Biochemist: The target is a YqcC-like domain-containing protein from Gammaproteobacteria.

Target sequence: MRDSAALAAALQELEGELRQWGLWSLEPPSAAQLASEAPFCADTLAFEQWLQWVFIPQVNQLLATGASLPGPCALRPMGEQAFVHLGRRQTGLLAVLARIDRHASTLVD

Starting nanobody, numbered sequentially along the chain: QVQLQESGGGLVQPGGSLRLSCAASGFTSFIIVMSWVRQAPGEGREWVSDIIYQVGTTYYADSVKGRFTIARDNVKNTLYLLMDSLKSDDTAVYYCARVDLDLGTYRTKVYWGQGTQVTVSS

Computed backbone of the complex, before any changes:
């Protein structure tokens, strides 16, 4: 399997994990929240909102166009902070984030 | 670099219609939100409409609901504002704004167009 196909599959697994734990929302954030200048929109969005509404759609678009990532992906550390409230239930989420980090590293210029 | 090119403004009578376009060029950034913002003479900028680009959700200021429609063409990366039932109060310079994700830093970047004049003469 090519690394781009593996990344696409991992993004779908991430959606599945977010849905399983009630972290997938139906209502998008406001344009003002999405225009935050903080990394990950950390001052306006929960990390799972950023994953759902910013990261997943953008990387899927990158994969559809064949573009390279401009730098390494480090989602697992962010998940460790954001999902601490889930306790051991976070294990699947963190594993998927780690796989995304690994596959994305092969698409960096 | 991302460049925004606005067009479609002009002079129109009250009750008339216009279609504004905002075309983007560049190779490096991923669109999160596109917006229309307007500025009447001597006033601050007023938000008009947003589209959450990849998912297609749209929002409108109350002053334009039912009269204006934001739309996108994902193939051409072009944003439109369809304006119907124009009023003198709609006279302004209309700017396209674009919020992109920089995947290298996970920060957003905001780009602005040069603006296109819409004049609704009473």
């Amino acid at each position: 399997m090519r690394d781009s196909a593996a990344l696409a599959a991992a993004l779908q697994e991430l959606e599945g994990e977010l849905r399983q734990w009630g972290l997938w929302s139906l209502e998008p954030p406001s344009a003002a929240q999405l225009a935050s200048e903080a990394p990950f929109c950390a001052d306006t969005l929960a990390f799972e909102q950023w994953l759902q509404w910013v990261f997943i759609p953008q990387v899927n678009q990158l994969l559809a166009t064949g573009a390279s990532l401009p730098g390494p992906c480090a989602l697992r550390p962010m998940g460790e902070q954001a999902f601490v409230h889930l306790g051991r239930r976070q294990t699947g989420l963190l594993a998927v984030l780690a796989r995304i980090d690994r596959h994305a590293s092969t698409l960096v210029d | 670099q991302v460049q925004l090119q606005e067009s479609g403004g002009g002079l129109v009578q009250p009750g008339g219609s216009l279609r504004l376009s905002c075309a983007a060029s560049g190779f490096t950034s991923f669109i999160i939100v596109m917006s229309w913002v307007r500025q009447a003479p001597g006033e601050g900028r007023e938000w008009v409409s947003d589209i959450i680009y990849q998912v297609g959700t749209t929002y409108y200021a109350d002053s334009v609901k039912g009269r204006f429609t934001i739309a996108r063409d994902n193939v051409k990366n072009t944003l439109y504002l369809l304006m119907d039932s124009l009023k003198s109060d709609d006279t302004a310079v209309y700017y396209c704004a674009r919020v992109d994700l920089d995947l290298g830093t996970y920060r957003t970047k905001v780009y602005w167009g040069q603006g296109t004049q819409v004049t609704v003469s009473s």

Structural biologist: These structures and binding effects are model predictions, so experiments might show something different.

Biochemist: What happens in the first trial, p.Phe30Glu + p.Ile32Asn in the binder's CDR1?

Structural biologist: The pair is predicted to be damaging. Originally, Phe30 lies against target Gln58 and Leu62, and Ile32 against target Leu34. Polar replacements may suit these greasy contacts poorly, but the variant cannot be placed reliably.

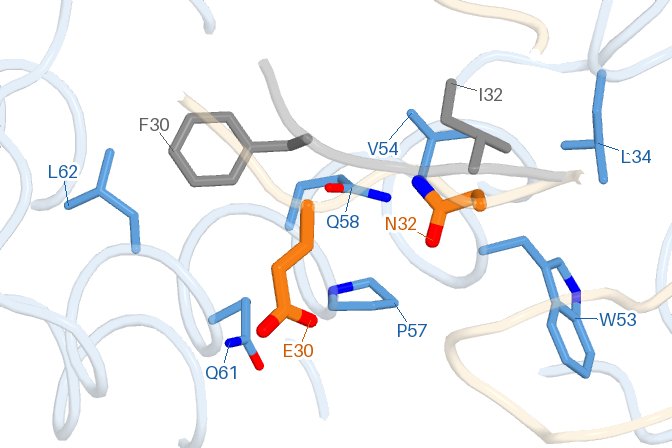
Swaps p.Phe30Glu + p.Ile32Asn overlaid on the earlier pose, with old side chains gray, new ones orange, and target residues, including Leu34, Gln58 and Leu62, blue. In every panel, a dashed line is a polar contact in that particular model; the text goes by what most predictions agree on, which may be fewer bonds.

Biochemist: And p.Leu101Lys + p.Asp102Tyr, in CDR3?

Structural biologist: This is also predicted to be damaging. Leu101 touches target Val54 and Gln58, while Asp102 has no consistent partner. Burying lysine's charge could be costly, although the new binding geometry is uncertain.

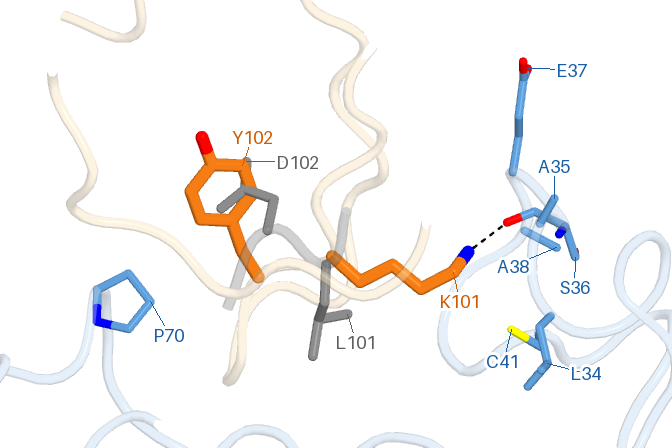
Swaps p.Leu101Lys + p.Asp102Tyr, with target Leu34 through Ala38, Cys41 and Pro70.

Biochemist: How does p.Ile32Trp + p.Leu101Trp fare?

Structural biologist: The prediction is that it is damaging. Tryptophans may be too bulky where the original aliphatic side chains meet target Leu34, Val54 and Gln58, but there is no dependable pose to confirm that.

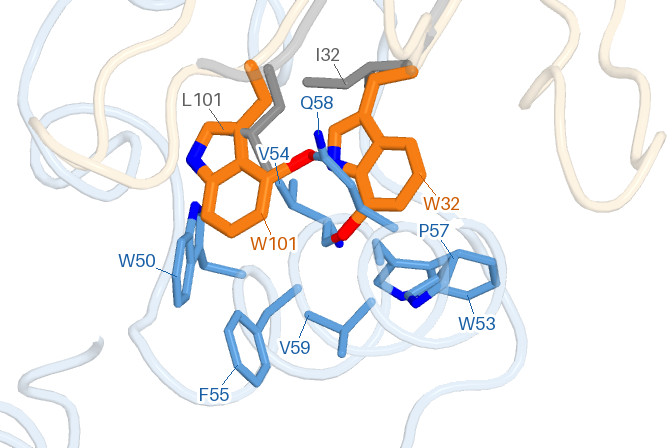
Swaps p.Ile32Trp + p.Leu101Trp, with target Trp50, Trp53, Val54 and Gln58.

Biochemist: What about p.Phe30Met + p.Thr108Leu?

Structural biologist: These swaps are predicted to be damaging, so the start remains the running best. They remove the ring beside target Gln58 and Leu62, and the CDR3 threonine that hydrogen-bonds to the target backbone at Ala35 and Ser36. Either loss could matter, and the new contacts are unresolved.

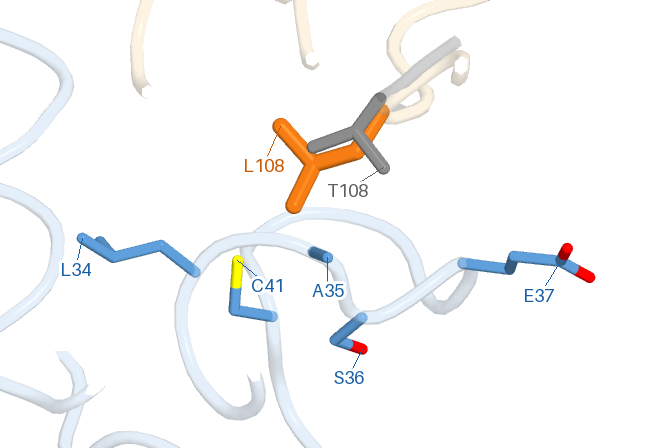
Swap p.Thr108Leu overlaid on the earlier pose, with target Leu34, Ala35 and Ser36.

Biochemist: What does p.Leu101His do?

Structural biologist: It is predicted to be strongly advantageous and becomes the running best. Histidine keeps leucine's contacts with target Val54 and Gln58, reaches Trp50, and hydrogen-bonds to Gln58 through both side chain and backbone. A compact ring with polar nitrogens plausibly suits this partly greasy, partly polar helical surface. Other contacts adjust: binder Phe30 trades target Leu62 for Pro57, and binder Ile31 loses its backbone bond to Gln58.

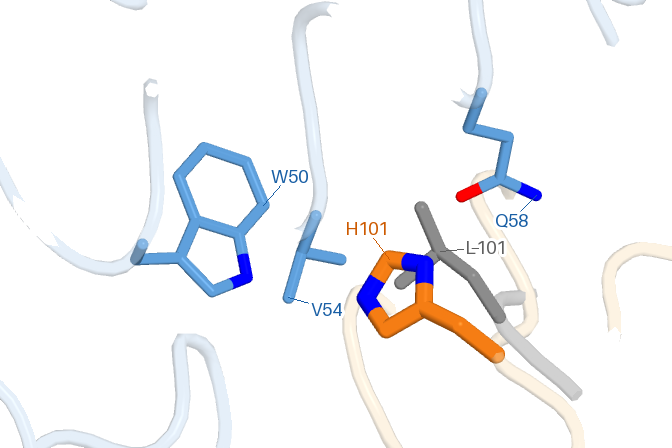
Swap p.Leu101His, with target Trp50, Val54 and Gln58.

Biochemist: On that background, what comes of p.Ile32Leu + p.Thr108Ser?

Structural biologist: The pair is predicted to be advantageous, and both swaps carry forward. Leu32 touches target Leu34 and Val54, as isoleucine does on this background. Ser108 stays against target Ala35, but the hydrogen bond moves from the backbone of Ser36 to that of Leu34. Lacking threonine's methyl may let the hydroxyl settle better, though neither swap is tested alone.

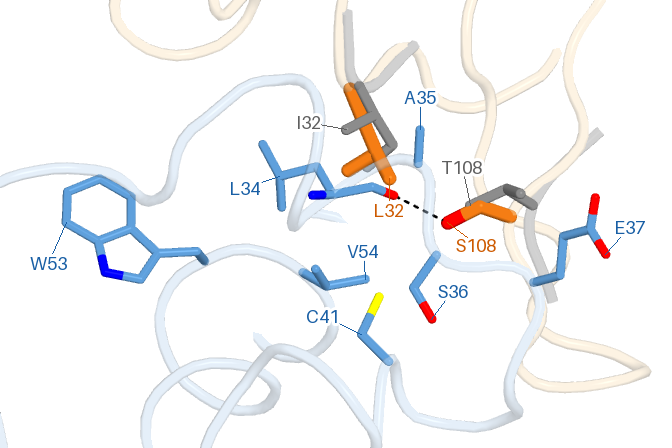
Swaps p.Ile32Leu + p.Thr108Ser, with target Leu34, Ala35, Ser36 and Val54.

Biochemist: And p.Tyr106Gly, in CDR3?

Structural biologist: That swap is predicted to be severely damaging. Tyrosine rests against target Phe40 and Trp50 and hydrogen-bonds to the backbone of Pro72. Glycine retains only the main-chain bond with Phe40, and binder His101 loses its side-chain hold on target Gln58. Binder Leu103 now reaches Trp50, apparently without making up for the missing ring.

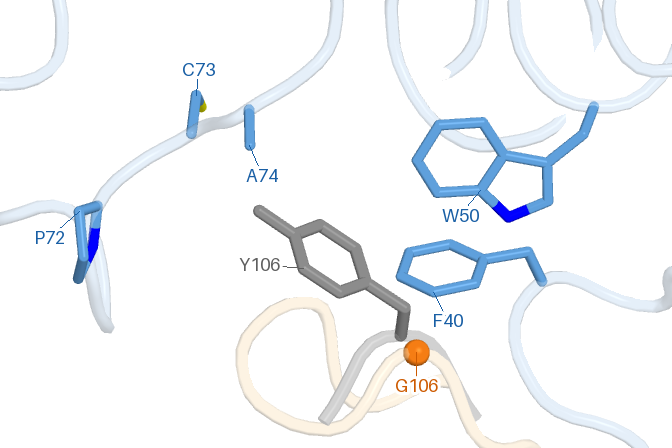
Swap p.Tyr106Gly, with target Phe40, Trp50 and Pro72.

Biochemist: How does the trial of p.Val33Met + p.Arg107Lys turn out?

Structural biologist: It is predicted to be strongly damaging. In CDR1, Met33 meets target Ala31 and Leu34, just as valine does. In CDR3, Lys107 stays against target Pro39 but lacks arginine's hydrogen bond to the Glu37 backbone. That loss or crowding by methionine could be responsible; this trial cannot separate them.

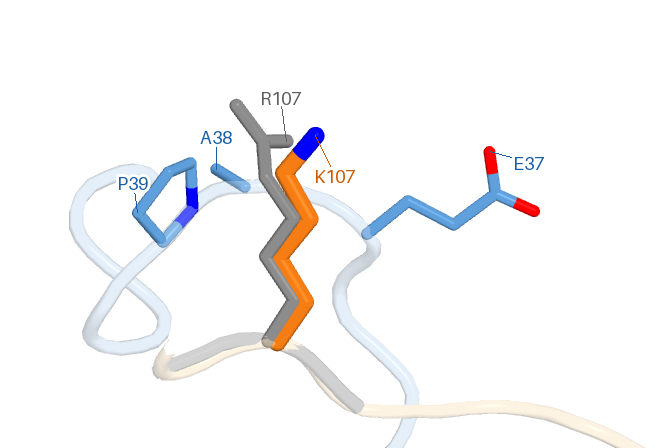
Swap p.Arg107Lys, with target Glu37, Ala38 and Pro39.

Biochemist: What about p.His101Leu + p.Ser108Asn?

Structural biologist: Together they are predicted to be highly damaging. Leucine still touches target Val54 and Gln58, but gives up Trp50 and the hydrogen bonds to Gln58. Asn108 bonds to the target backbone at Leu34 and Ser36 while losing contact with Ala35. The earlier single swap at 101 suggests that losing histidine explains at least part of the drop.

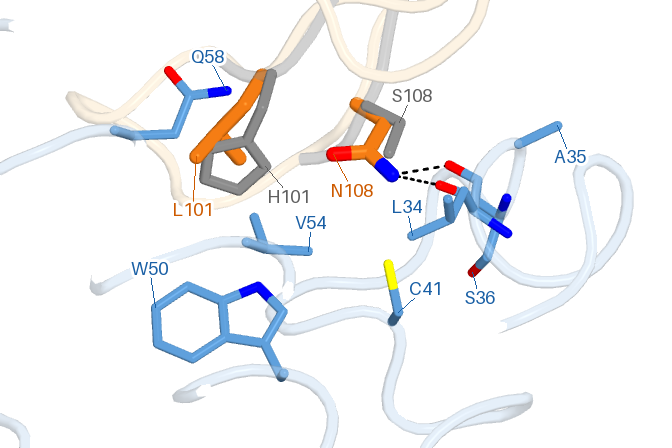
Swaps p.His101Leu + p.Ser108Asn, with target Leu34, Ser36, Trp50 and Gln58.

Biochemist: And p.Leu32Ile + p.Tyr106Ile?

Structural biologist: The model predicts this to be strongly damaging. Position 32 keeps its partners, target Leu34 and Val54. Ile106 preserves the main-chain bond to target Phe40 and still touches Phe40 and Trp50, but has no hydroxyl for the Pro72 backbone. Hydrophobic contact alone may be insufficient there, although the swap at 32 could contribute.

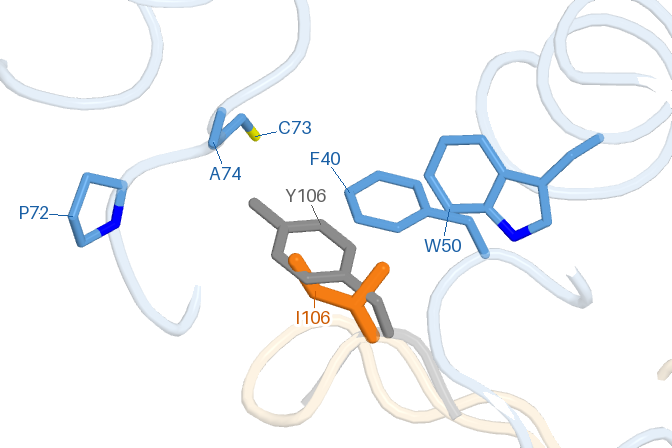
Swap p.Tyr106Ile, with target Phe40, Trp50 and Pro72.

Biochemist: What follows from p.Phe30Pro + p.Ser108Val?

Structural biologist: This combination is predicted to be severely damaging. Phe30 spans target Pro57, Gln58 and Gln61, whereas proline reaches only Gln61. Val108 touches target Ala35 and Glu37 but cannot supply serine's bond to the Leu34 backbone. The whole binder shifts, and its Leu32 and Ile52 lose contacts while its Asp50 and Tyr59 gain some, so the cause is hard to localize.

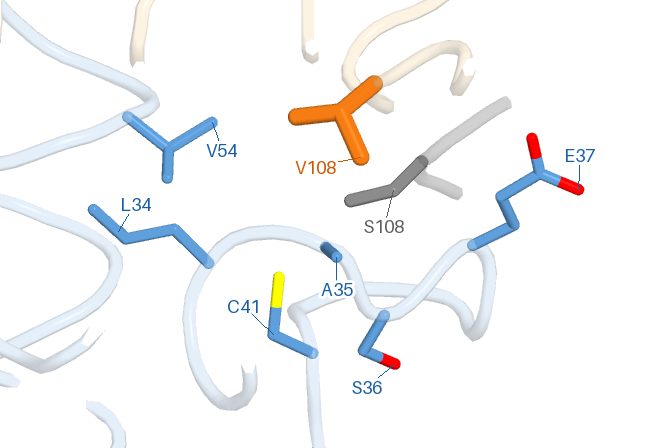
Swap p.Ser108Val, with target Leu34, Ala35 and Glu37.

Biochemist: How about p.Val33Leu + p.Ser108Ile?

Structural biologist: They are predicted to be damaging. Leu33 keeps target Ala31 but loses Leu34. Ile108 spreads over target Ala35, Ser36 and Glu37 without serine's hydrogen bond, and binder Val99 loses touch with Ala35. The extra nonpolar bulk may fit poorly at either position.

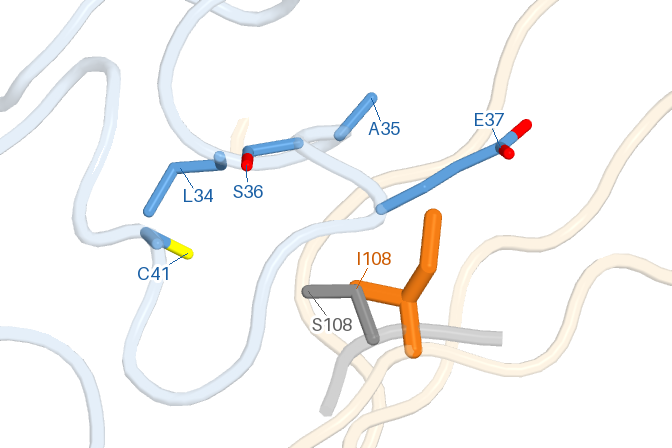
Swap p.Ser108Ile, with target Leu34 through Glu37.

Biochemist: What does p.His101Trp do?

Structural biologist: It is predicted to be highly damaging. Tryptophan keeps target Trp50, Val54 and Gln58 and adds Phe40 and Cys41, yet the hydrogen bonds to Gln58 disappear, and binder Leu103 loses target Phe55. As with leucine, the likely lesson is that histidine's polar fit matters more than greasy surface.

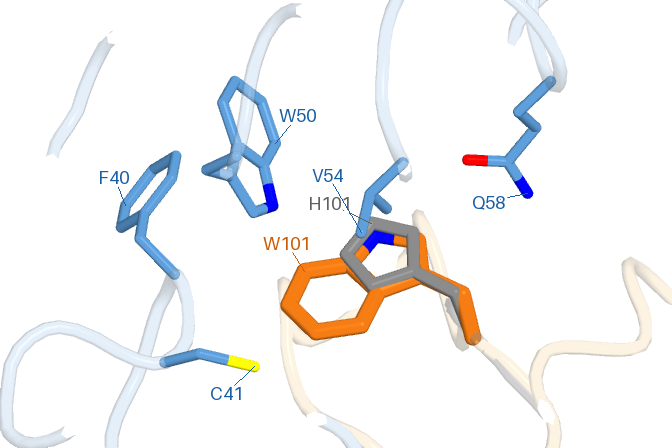
Swap p.His101Trp, with target Phe40, Cys41, Trp50, Val54 and Gln58.

Biochemist: And p.Val33Ala + p.Arg107Lys?

Structural biologist: This pair is predicted to be advantageous and joins the running best. Ala33 keeps target Ala31 and releases Leu34, while Lys107 again keeps target Pro39 without the Glu37 bond. Binder Asp50 gains a hydrogen bond to the Ala31 backbone, binder Ile52 moves from Ala31 to target Ser30, and binder Gln54 meets target Pro57.

This variant differs from the one carrying Met33 and Lys107 only at 33, so alanine is clearly favored over methionine, perhaps because it lets neighbors approach the target. Whether lysine itself helps is unknown.

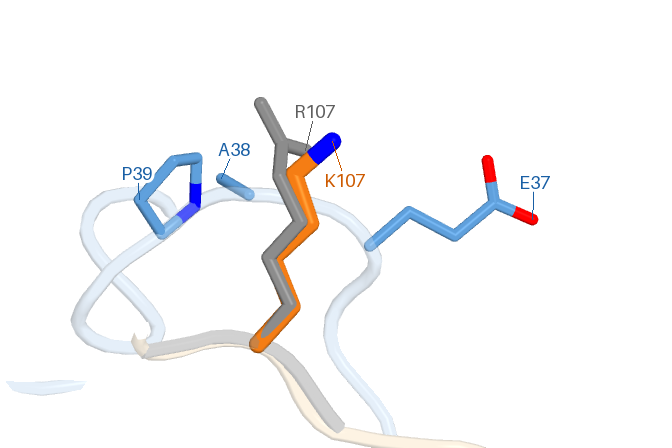
Swap p.Arg107Lys, with target Glu37, Ala38 and Pro39.

Biochemist: What comes of p.Phe30Tyr + p.Gln54Asn?

Structural biologist: They are predicted to be tolerated, with essentially no change, and the running best stays as it is. Tyr30 covers the same target Pro57, Gln58 and Gln61, and the shorter amide at 54, in CDR2, still reaches Pro57. Similar chemistry and unchanged partners probably explain the tie.

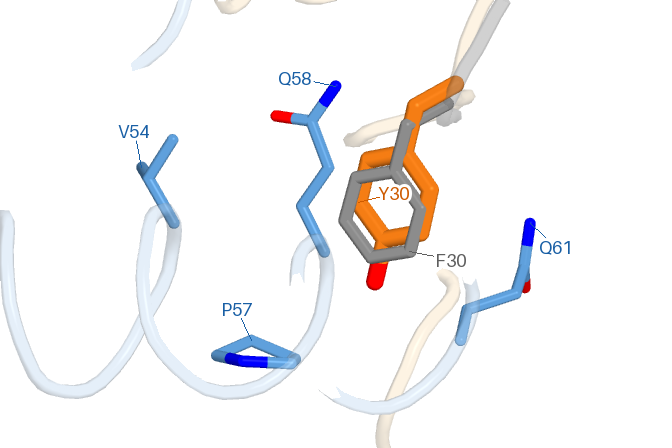
Swap p.Phe30Tyr, with target Pro57, Gln58 and Gln61.

Biochemist: How does p.Ala33Trp + p.Thr57Arg fare?

Structural biologist: It is predicted to be strongly damaging. Trp33 extends beyond target Ala31 to Ser30 and Leu34. In CDR2, Arg57 exchanges threonine's contact with target Pro28 for a bond to the Leu26 backbone and a salt bridge with Glu27. However, binder Asp50 loses its hold on Ala31, and binder Ile52 loses Ser30. Tryptophan may wedge these neighbors away, though arginine could share the blame.

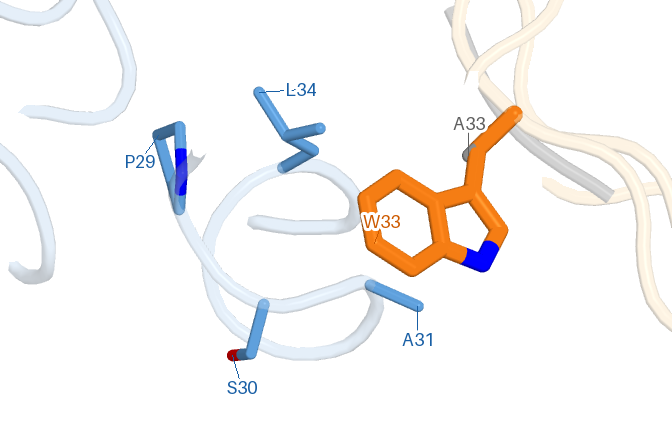
Swap p.Ala33Trp, with target Ser30, Ala31 and Leu34.

Biochemist: Which design is best overall?

Structural biologist: The one carrying p.Ile32Leu + p.Val33Ala + p.Leu101His + p.Arg107Lys + p.Thr108Ser. That set is predicted to be strongly advantageous relative to the start, with a confidently modelled interface.

Its sequence: QVQLQESGGGLVQPGGSLRLSCAASGFTSFILAMSWVRQAPGEGREWVSDIIYQVGTTYYADSVKGRFTIARDNVKNTLYLLMDSLKSDDTAVYYCARVDHDLGTYKSKVYWGQGTQVTVSS

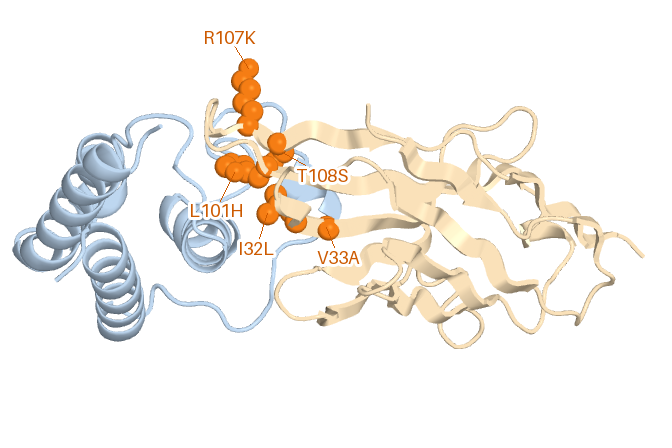
The whole final complex, with the target pale blue, the binder pale orange, and side chains that differ from the start as orange spheres.

Biochemist: So what does this target want from a binder?

Structural biologist: The predictions favor CDR3 rings that combine packing with hydrogen bonds. The clearest cases are His101, which meets target Trp50 and Val54 and bonds to Gln58, and Tyr106, which meets target Phe40 and Trp50 and bonds to the Pro72 backbone.

Paired swaps suggest small side chains along the target's Ala31 to Ser36 stretch: alanine at binder position 33, and serine, with its hydroxyl, at 108. They also point to leucine at 32, against target Leu34 and Val54, and phenylalanine or tyrosine at 30, over target Pro57, Gln58 and Gln61. Lysine is acceptable at 107 alongside Ala33.

The predictions argue against replacing His101 or Tyr106 and, less directly, against bulk at 33 or a purely nonpolar side chain at 108. Touching more of this target is not expected to help when it costs well-placed hydrogen bonds.